# Minibinder design against a Thermonema thiol:disulfide interchange protein

The target was a thiol:disulfide interchange protein from Thermonema, possibly one domain of it, and the binder was an 88-residue miniprotein.

Target sequence: MKRKLVYLVLGLCLLIGAEAYAQHSTAGIVFFEGSWQELLNEAKKTGKPFFVDFYTDWCGPCKMLEKNTFRNKEVGDFANKHYIAYRVNAEKGEGIGLADKYRVQAYPSIYFFNSEGRLVEKVIGYHAPDHFLYVMEQILKKIK

Starting binder: KIDWDKARFAFGPDEENNIYEFDFRYRDDERDLGFVIQFIYPLGDNKADYRFRRDGEDYEPLGRIEFDNHDDFLRLAFEVIEEIVEEL

Predicted structure:
């Protein structure tokens, strides 16, 4: 009787632990993979707002933003829950046309859109994790 | 003389090196003209060194500006940029 209970408890603990571990996401922001049109469709479908990180390969502060801010756990947990995150190289592919459309001339630039694809807020320059988290929280209150 | 619509800016701290970086990048393929002007100052300092690089070349140091605050830094940096661009 005691042996059967121990095996059931151990088995249950292993199953619970494995399921909880498998549900944890990786640290940091998970960026949507797809085209701009697919992003717009996903935002409309889910009703989630989105933001776009405009970067270039020559932008050192863009690399610091990615390394320090986008990989921060608290930033990722909030962004992944409340937004669709997207990033685009402003000098390659469809990023050229997007940067022209939105007249992006400074980097890093993070533009926030409501779920219908209307620009709500521009966030220009580098922001450390705590500041970017605060910014995301404030902008979310403005987006319906 | 340059087309300011082709001007690009990158700026922010680099915490690993304890500096603030401000880059002005210009590229005009029709004129075969591409360059960077970079300003760097240690975080908390009031002196920035600036240097110039043509595309494909190494940076050459050009000078230093002294500023009272970040707005003053930006004003002085744009004055330096305009002066350099006039010589091109």
């Amino acid at each position: 009787m005691k042996r059967k209970l121990v095996y059931l408890v151990l088995g249950l603990c292993l199953l619970i632990g494995a399921e909880a571990y498998a549900q944890h996401s990786t640290a940091g922001i998970v960026f949507f993979e797809g085209s701009w049109q697919e992003l717009l469709n996903e935002a409309k479908k889910t009703g989630k707002p989105f933001f776009v990180d405009f970067y270039t390969d020559w932008c050192g502060p863009c690399k610091m933003l990615e390394k320090n801010t986008f990989r921060n756990k608290e930033v990722g947990d909030f962004a992944n829950k409340h937004y669709i995150a997207y990033r685009v190289n402003a000098e390659k592919g469809e990023g050229i046309g997007l940067a022209d459309k939105y007249r992006v001339q400074a980097y890093p630039s993070i533009y926030f859109f409501n779920s219908e694809g209307r620009l709500v807020e521009k966030v220009i320059g580098y922001h450390a994790p705590d500041h970017f988290l605060y910014v995301m929280e404030q902008i979310l209150k403005k987006i319906k | 003389k340059i087309d300011w619509d082709k001007a690009r800016f990158a700026f922010g701290p680099d915490e690993e090196n304890n500096i603030y970086e401000f880059d002005f990048r210009y590229r005009d393929d029709e004129r075969d003209l591409g360059f960077v002007i970079q300003f760097i100052y240690p975080l908390g300092d009031n002196k920035a060194d600036y240097r110039f690089r043509r595309d494909g070349e190494d940076y050459e140091p050009l000078g230093r500006i002294e500023f009272d605050n970040h707005d003053d830094f930006l004003r002085l940096a744009f004055e330096v940029i305009e002066e350099i661009v006039e010589e091109l």

The site comprised target loop residues Trp58, Cys59, Val104, Gln105, Ala106, Tyr107 and Tyr126, and helical residues Gly60, Pro61, Met64, Lys67 and Asp100. All structures and binding outcomes here were computed, not measured.

At the start, the binder's first strand paired with the target backbone at Gln105 and Tyr107, through Phe9 and Phe11. Binder Trp4, Asp5 and Ala7 also made backbone hydrogen bonds to Gln105, while Arg8, Ala10 and Arg25 packed against target Trp58. Each variant was compared with the working design, the best sequence up to that point.

## The first strand and its neighbours

Under R8K+F11Y, the predicted affinity moved downward. Binder Lys8 kept arginine's packing on target Trp58 and Tyr107 and gained a salt bridge to Glu91, but lost Gln105. Tyr11 preserved the backbone pairing while losing phenylalanine's contact with target Ile124. The new charge pair apparently did not repay the lost packing.

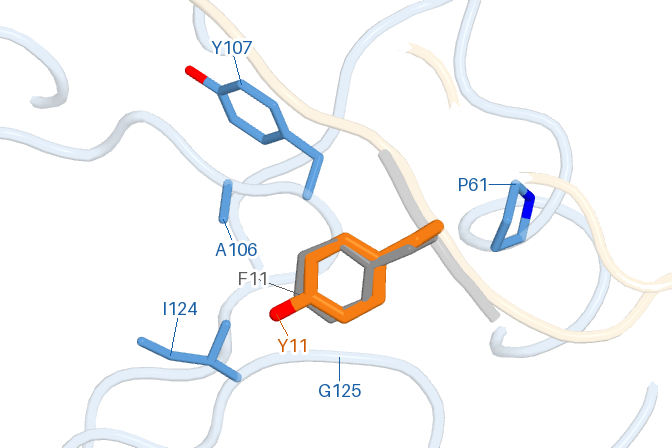
F11Y near target Ala106, Tyr107, Ile124 and Gly125, with the old side chain gray, the new one orange and target residues blue. These views use one predicted model apiece and draw its polar contacts as dashes; the text goes by what most predictions agree on, which may be fewer bonds.

A10R+R25K was predicted to reduce affinity sharply, and no reliable pose emerged. Binder Ala10 had sat against target Trp58 and Cys59, where a long, charged arginine may not fit. The milder change on the second strand, also beside Trp58, could not be judged separately.

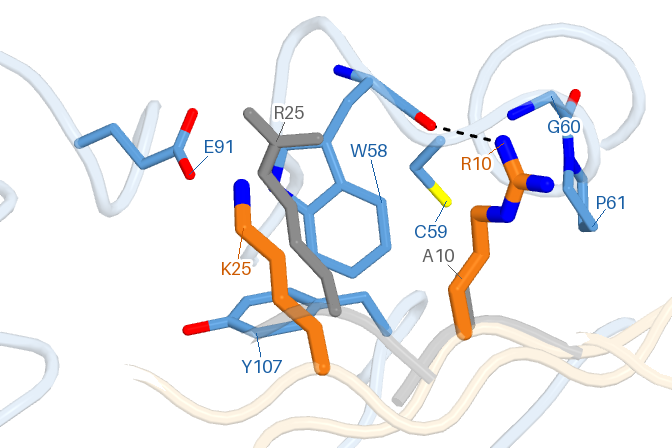
A10R+R25K with target Trp58, Cys59, Glu91 and Tyr107.

The sequence containing D5S+A7F+R25M bound much more loosely in the model. Binder Ser5 kept the backbone hydrogen bond to target Gln105, but Phe7 only grazed that residue and Trp4 lost its bond too. Met25 still packed on target Trp58, though without arginine's charge. Bulk at position 7 may have displaced the binder's opening loop.

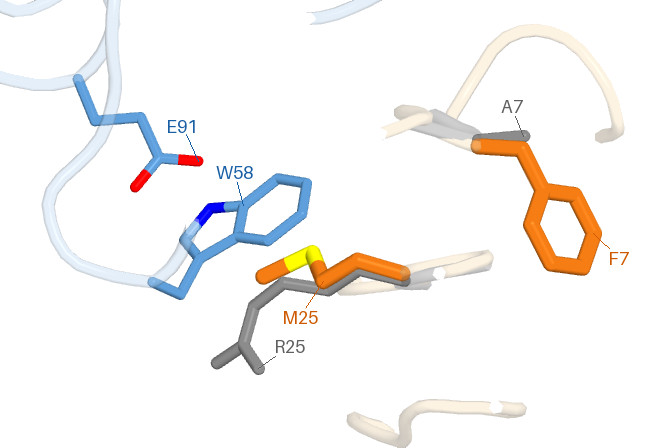
R25M and A7F with target Trp58 and Glu91.

The model suggested that F11N+E16G severely hindered recognition, leaving the binder's placement uncertain. Binder Phe11 had covered target Ala106, Ile124 and Gly125, a nonpolar patch that asparagine would suit poorly. Glycine removed the side chain with which Glu16 had packed on target Met64 and paired with Lys67.

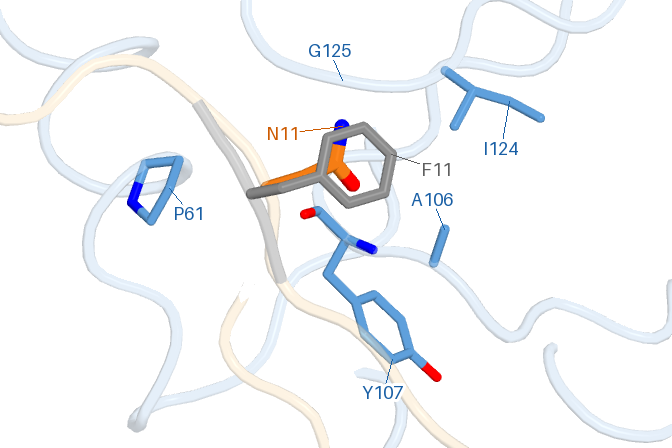
F11N with target Ala106, Tyr107, Ile124 and Gly125.

With G12F+E16T, computed affinity fell steeply and the complex had no dependable structure. Binder Gly12 had lightly touched target Pro61 and Tyr126, perhaps leaving too little room for a ring. Threonine at 16 could not reproduce glutamate's salt bridge to target Lys67.

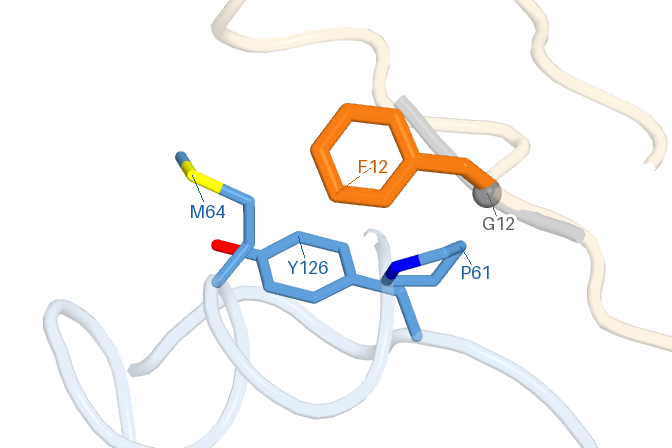
G12F with target Pro61, Met64 and Tyr126.

A7Y+D14P was predicted to weaken binding greatly, again without a trustworthy pose. Tyrosine put a ring where binder Ala7 had hydrogen-bonded to target Gln105. Asp14 had only brushed target Met64, so any harm from proline more likely came from constraining the loop.

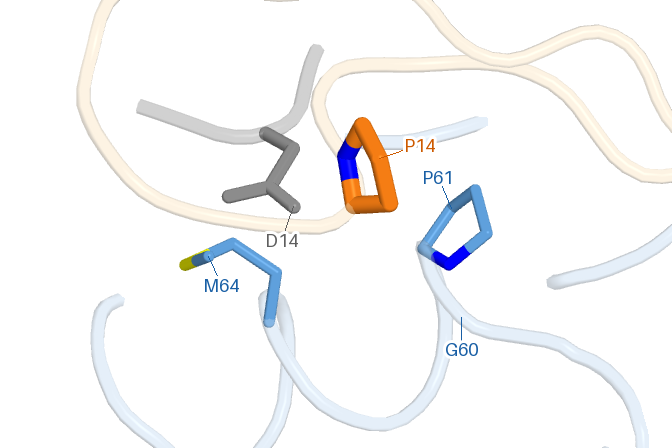
D14P with target Gly60, Pro61 and Met64.

## Around target Trp58 and the adjoining helix

The variant carrying R8I+R25W was modelled as a much looser binder. Both new side chains packed on target Trp58, and Ile8 kept Tyr107 but lost Gln105. Binder Asp14 gained contact with target Met64, yet Phe9 and Phe11 left Ala106, and Ala10 left Cys59. Replacing flexible arginines with branched or bulky hydrophobic groups seemed to unseat the strand.

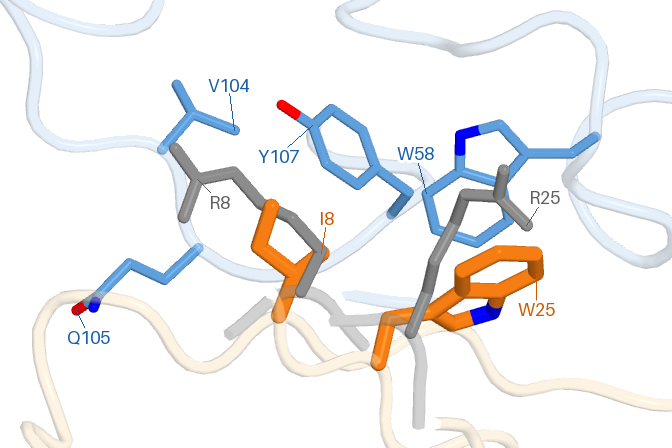
R8I+R25W with target Trp58, Val104, Gln105 and Tyr107.

According to the model, F9W+A10I badly hindered recognition, and no binding mode could be trusted. Binder Phe9 had paired with target Gln105 and Tyr107 and packed on Ala106, with Ala10 against Trp58 and Cys59. Enlarging both may have held the backbones too far apart to pair.

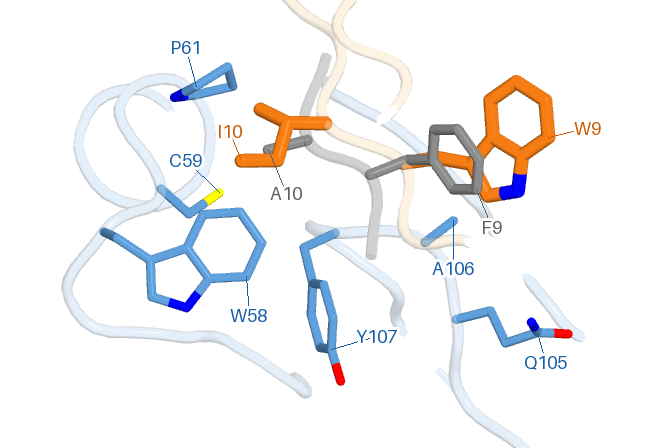
F9W+A10I with target Trp58, Cys59, Gln105, Ala106 and Tyr107.

Under D14T+E15D+D23Q, the predicted affinity moved upward and the pose shifted. All three original residues had made only glancing contact. Binder Thr14 now packed on target Gly60 and Pro61, Asp15 took over the salt bridge to Lys67 from Glu16, and Gln23 packed on Trp58. Neutral side chains plausibly suited those uncharged surfaces better than aspartates, although no single change could be credited. This became the working design.

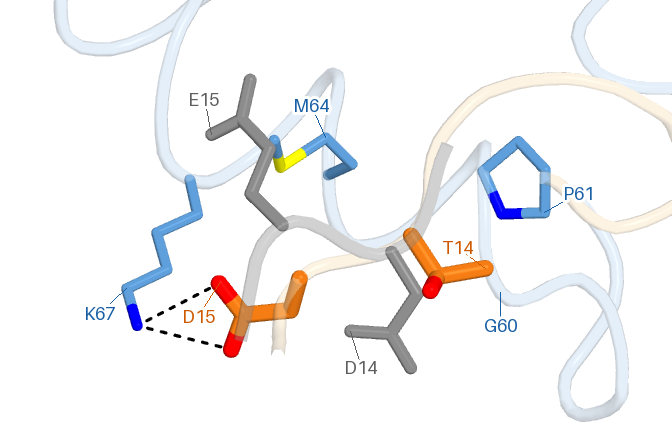
E15D and D14T with target Gly60, Pro61, Met64 and Lys67, the old binder laid onto the new pose.

E21D+R25K, compared with that design, was predicted to leave affinity about the same. On the binder's second strand, Glu21 had hydrogen-bonded to the backbone of target Gly60 and packed on Pro61; the shorter aspartate only skimmed Pro61. Lys25 kept target Trp58 and added a salt bridge to Glu91, while Gln23 gained a hydrogen bond to the Trp58 backbone. Gains and losses may have cancelled, and the pair was not kept. Lysine's tolerance here pointed toward A10R as the problem in A10R+R25K.

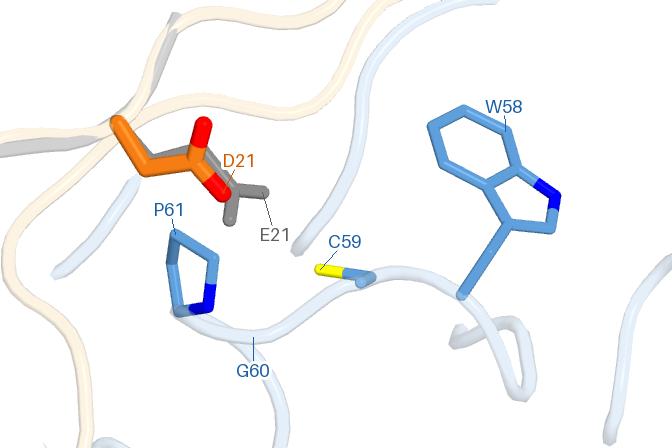
E21D with target Trp58, Cys59, Gly60 and Pro61.

## The paired strand and positions away from the target

The sequence containing F11Y+R54F was predicted to bind more tightly. Binder Tyr11 gave up phenylalanine's backbone bond to target Tyr107 and its packing on Ala106 and Gly125, only grazing Pro61, Tyr107 and Tyr126. Phe9 gained packing on target Gln105, while Thr14 lost Pro61. Position 54, on the binder's fourth strand, had no steady target contact before or after. The contacts did not explain the gain, and F11Y had earlier been part of a poorer variant. Both changes entered the working design.

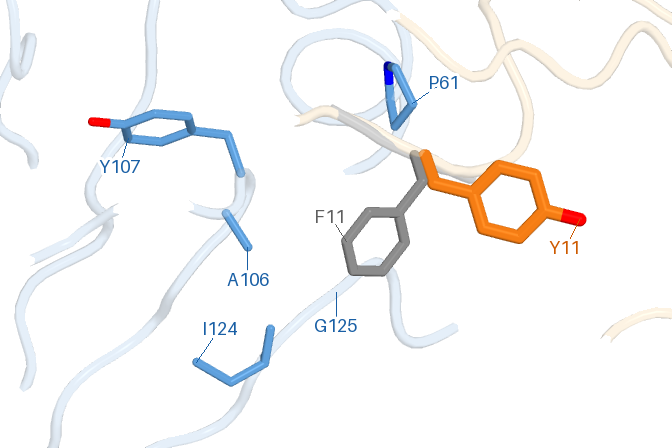
F11Y with target Pro61, Ala106, Tyr107, Ile124 and Gly125.

The model suggested that F9R+Q38F+H70E strongly hindered recognition, with no credible pose. Arginine replaced the binder ring that had packed on target Gln105 and Ala106. Binder Gln38 and His70 had made no steady target contact, so any effect of theirs was probably indirect.

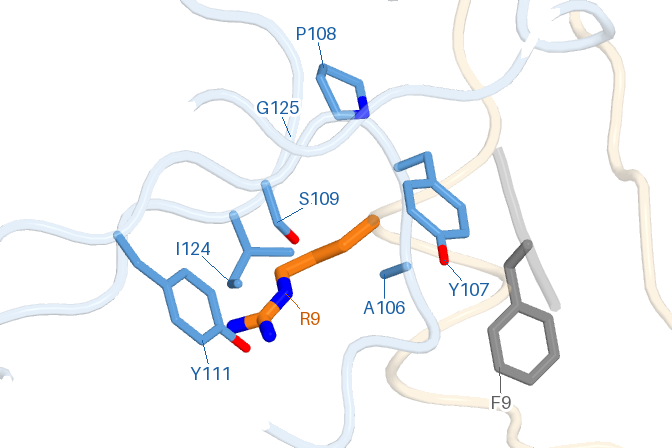
F9R with target Ala106, Tyr107, Ile124 and Gly125, the variant laid onto the earlier design's pose.

With D5S+E21D+R25A, computed affinity dropped far and the pose was unresolved. Binder Asp5 had bonded to target Gln105 through its backbone, as serine had also managed, and Glu21 by now only brushed Gly60 and Pro61. Alanine's inability to replace Arg25 against target Trp58 was the likeliest cause, though it was not isolated.

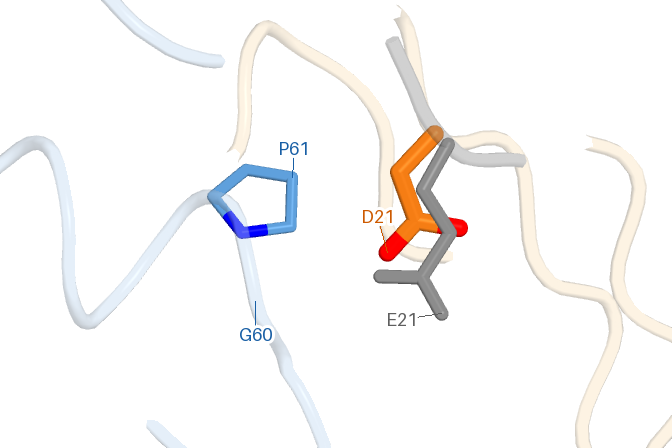
E21D with target Gly60 and Pro61.

F9R+L43E+L76K was predicted to reduce affinity greatly. Binder Arg9 retained the backbone pairing and contact with target Ala106, but neither it nor Arg8 packed on Gln105. Trp4 lost its bond to Gln105, and Thr14 left target Gly60. New contacts of binder Arg8, Ala10 and Tyr11, with target Glu91, Tyr107 and Gly125 respectively, did not compensate. Neither binder leucine had steadily touched the target, but charges in their place may have disturbed the fold.

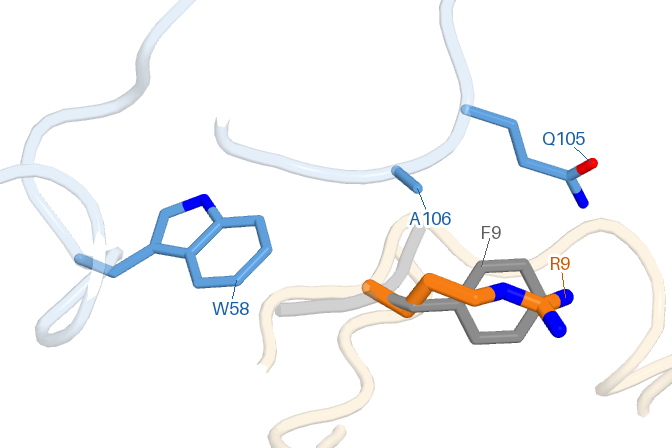
F9R with target Trp58, Gln105 and Ala106.

The variant with F9R+R31N bound more loosely in the model. Arg9 again kept the pairing but not the packing on target Gln105, and binder Trp4, Asp5 and Ala7 all lost their hydrogen bonds to that residue. Thr14 regained target Pro61. Binder loop position 31 stayed clear of the interface, making Arg9 the more likely cause.

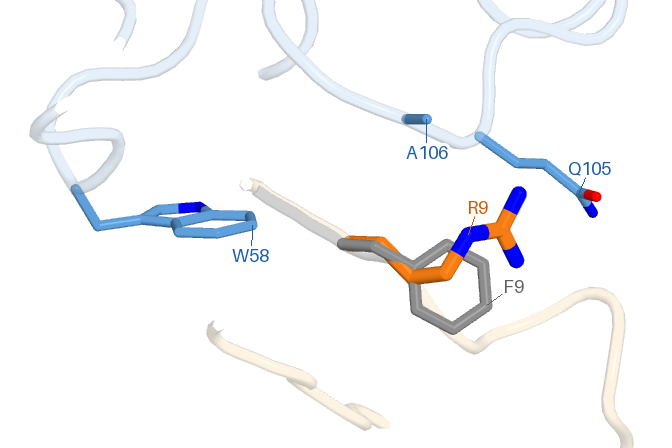
F9R beside target Trp58, Gln105 and Ala106.

Modelling indicated that F9R+N17D+R51Q hindered recognition. Binder positions 17 and 51 made no steady target contact. Ala10 picked up target Tyr107 and Thr14 picked up Pro61, but Trp4, Ala7 and the side chain at 9 all lost their hold on Gln105. The phenylalanine ring may have helped organize the binder's opening loop around that glutamine.

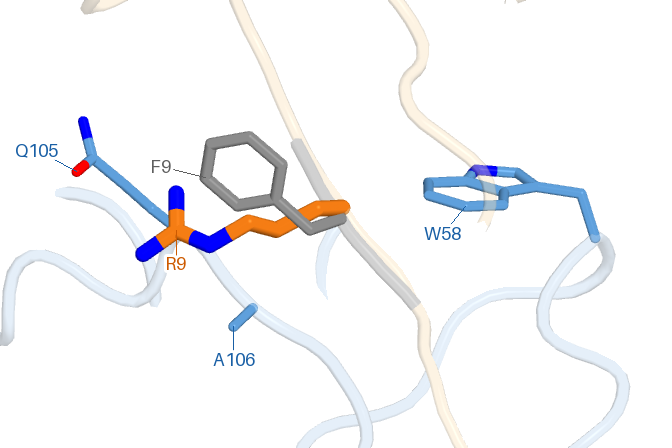
F9R and the target residues Trp58, Gln105 and Ala106.

Under F9R+L76K, the predicted affinity moved far downward. Binder Ala10 gained target Tyr107, but Arg9 and Trp4 lost their packing and hydrogen bond, respectively, to Gln105, and Thr14 left Gly60. Lys76, in the binder's helix, stayed off the target. Restoring Leu43 had thus not been enough to rescue the earlier combination.

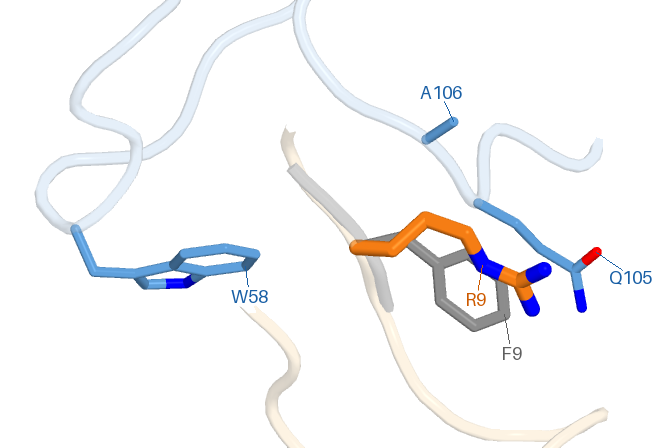
F9R near target Trp58, Gln105 and Ala106.

R8E+A10L+Q23Y was predicted to cut affinity severely and gave no reliable complex. All three binder positions had packed on target Trp58. Leucine and tyrosine may have crowded it, while glutamate reversed a charge within reach of target Glu91.

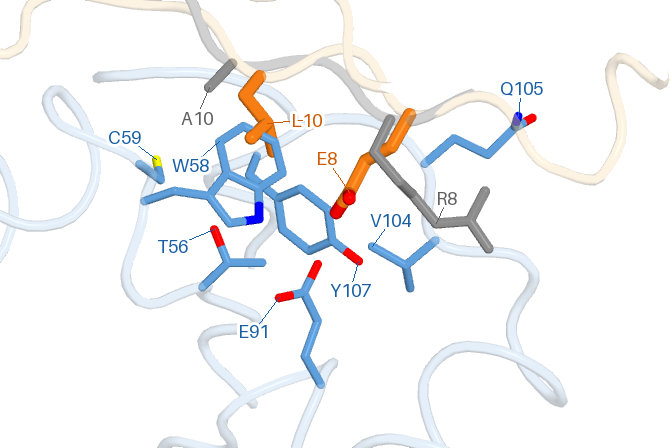
R8E and A10L with target Trp58, Cys59, Glu91 and Tyr107, the variant laid onto the earlier design's pose.

The sequence containing F9R+N69D was computed to bind much more loosely. Binder loop position 69 made no steady target contact. Arg8 gained a salt bridge to target Glu91, Ala10 packed on Tyr107 and Gln23 bonded to the Trp58 backbone. However, Trp4, Arg8 and Arg9 lost contacts with Gln105, and Thr14 left Gly60. Among F9R variants with a defined pose, that last loss accompanied the larger drops. Every F9R variant fared worse, implicating the arginine, although it was never tried alone.

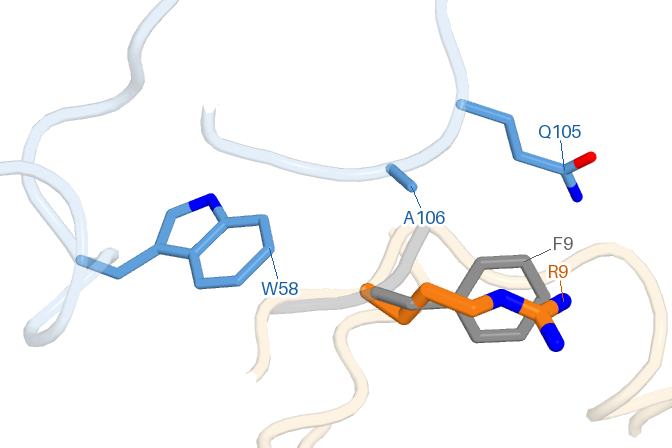
F9R shown with target Trp58, Gln105 and Ala106.

## What the predictions favor at this site

The best design carried F11Y+D14T+E15D+D23Q+R54F. Its interface was confidently modelled, and it was predicted to bind far better than the start.

Final binder: KIDWDKARFAYGPTDENNIYEFQFRYRDDERDLGFVIQFIYPLGDNKADYRFRFDGEDYEPLGRIEFDNHDDFLRLAFEVIEEIVEEL

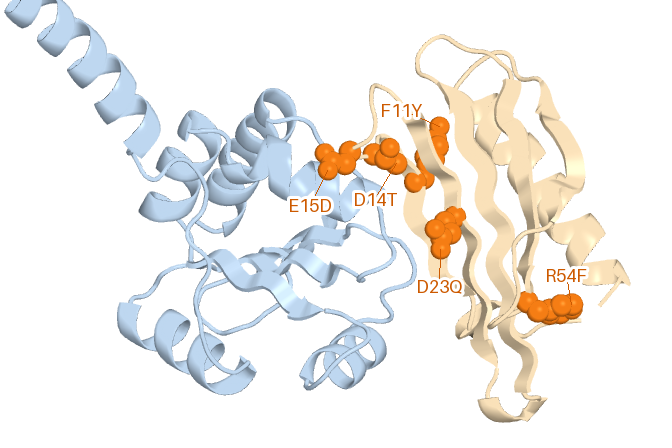
The whole final complex, with the target pale blue, the binder pale orange and side chains that differ from the start as orange spheres.

The predictions favor a binder strand paired with target Gln105 and Tyr107, with the backbone at binder positions 4, 5 and 7 also holding Gln105. They favor phenylalanine at 9 over Gln105 and Ala106, and small residues at 7, 10 and 12. Target Trp58 is best served by Arg8, Ala10, Gln23 and a long, positive side chain at 25, either arginine or lysine. Beyond the strand, the favored arrangement has binder Pro13 on target Tyr126, Thr14 on Gly60 and acidic Asp15 paired with Lys67. Tyr11 and Phe54 were favored together, for reasons the contacts left open.

The predictions argue against arginine at binder position 9, bulk at 7, 10 or 12, and hydrophobic replacements for the arginines beside target Trp58. A salt bridge to target Glu91 did not make up for lost contact with Gln105. Because changes always came in groups, these preferences are firmest where they recurred across variants, as at binder positions 9 and 10.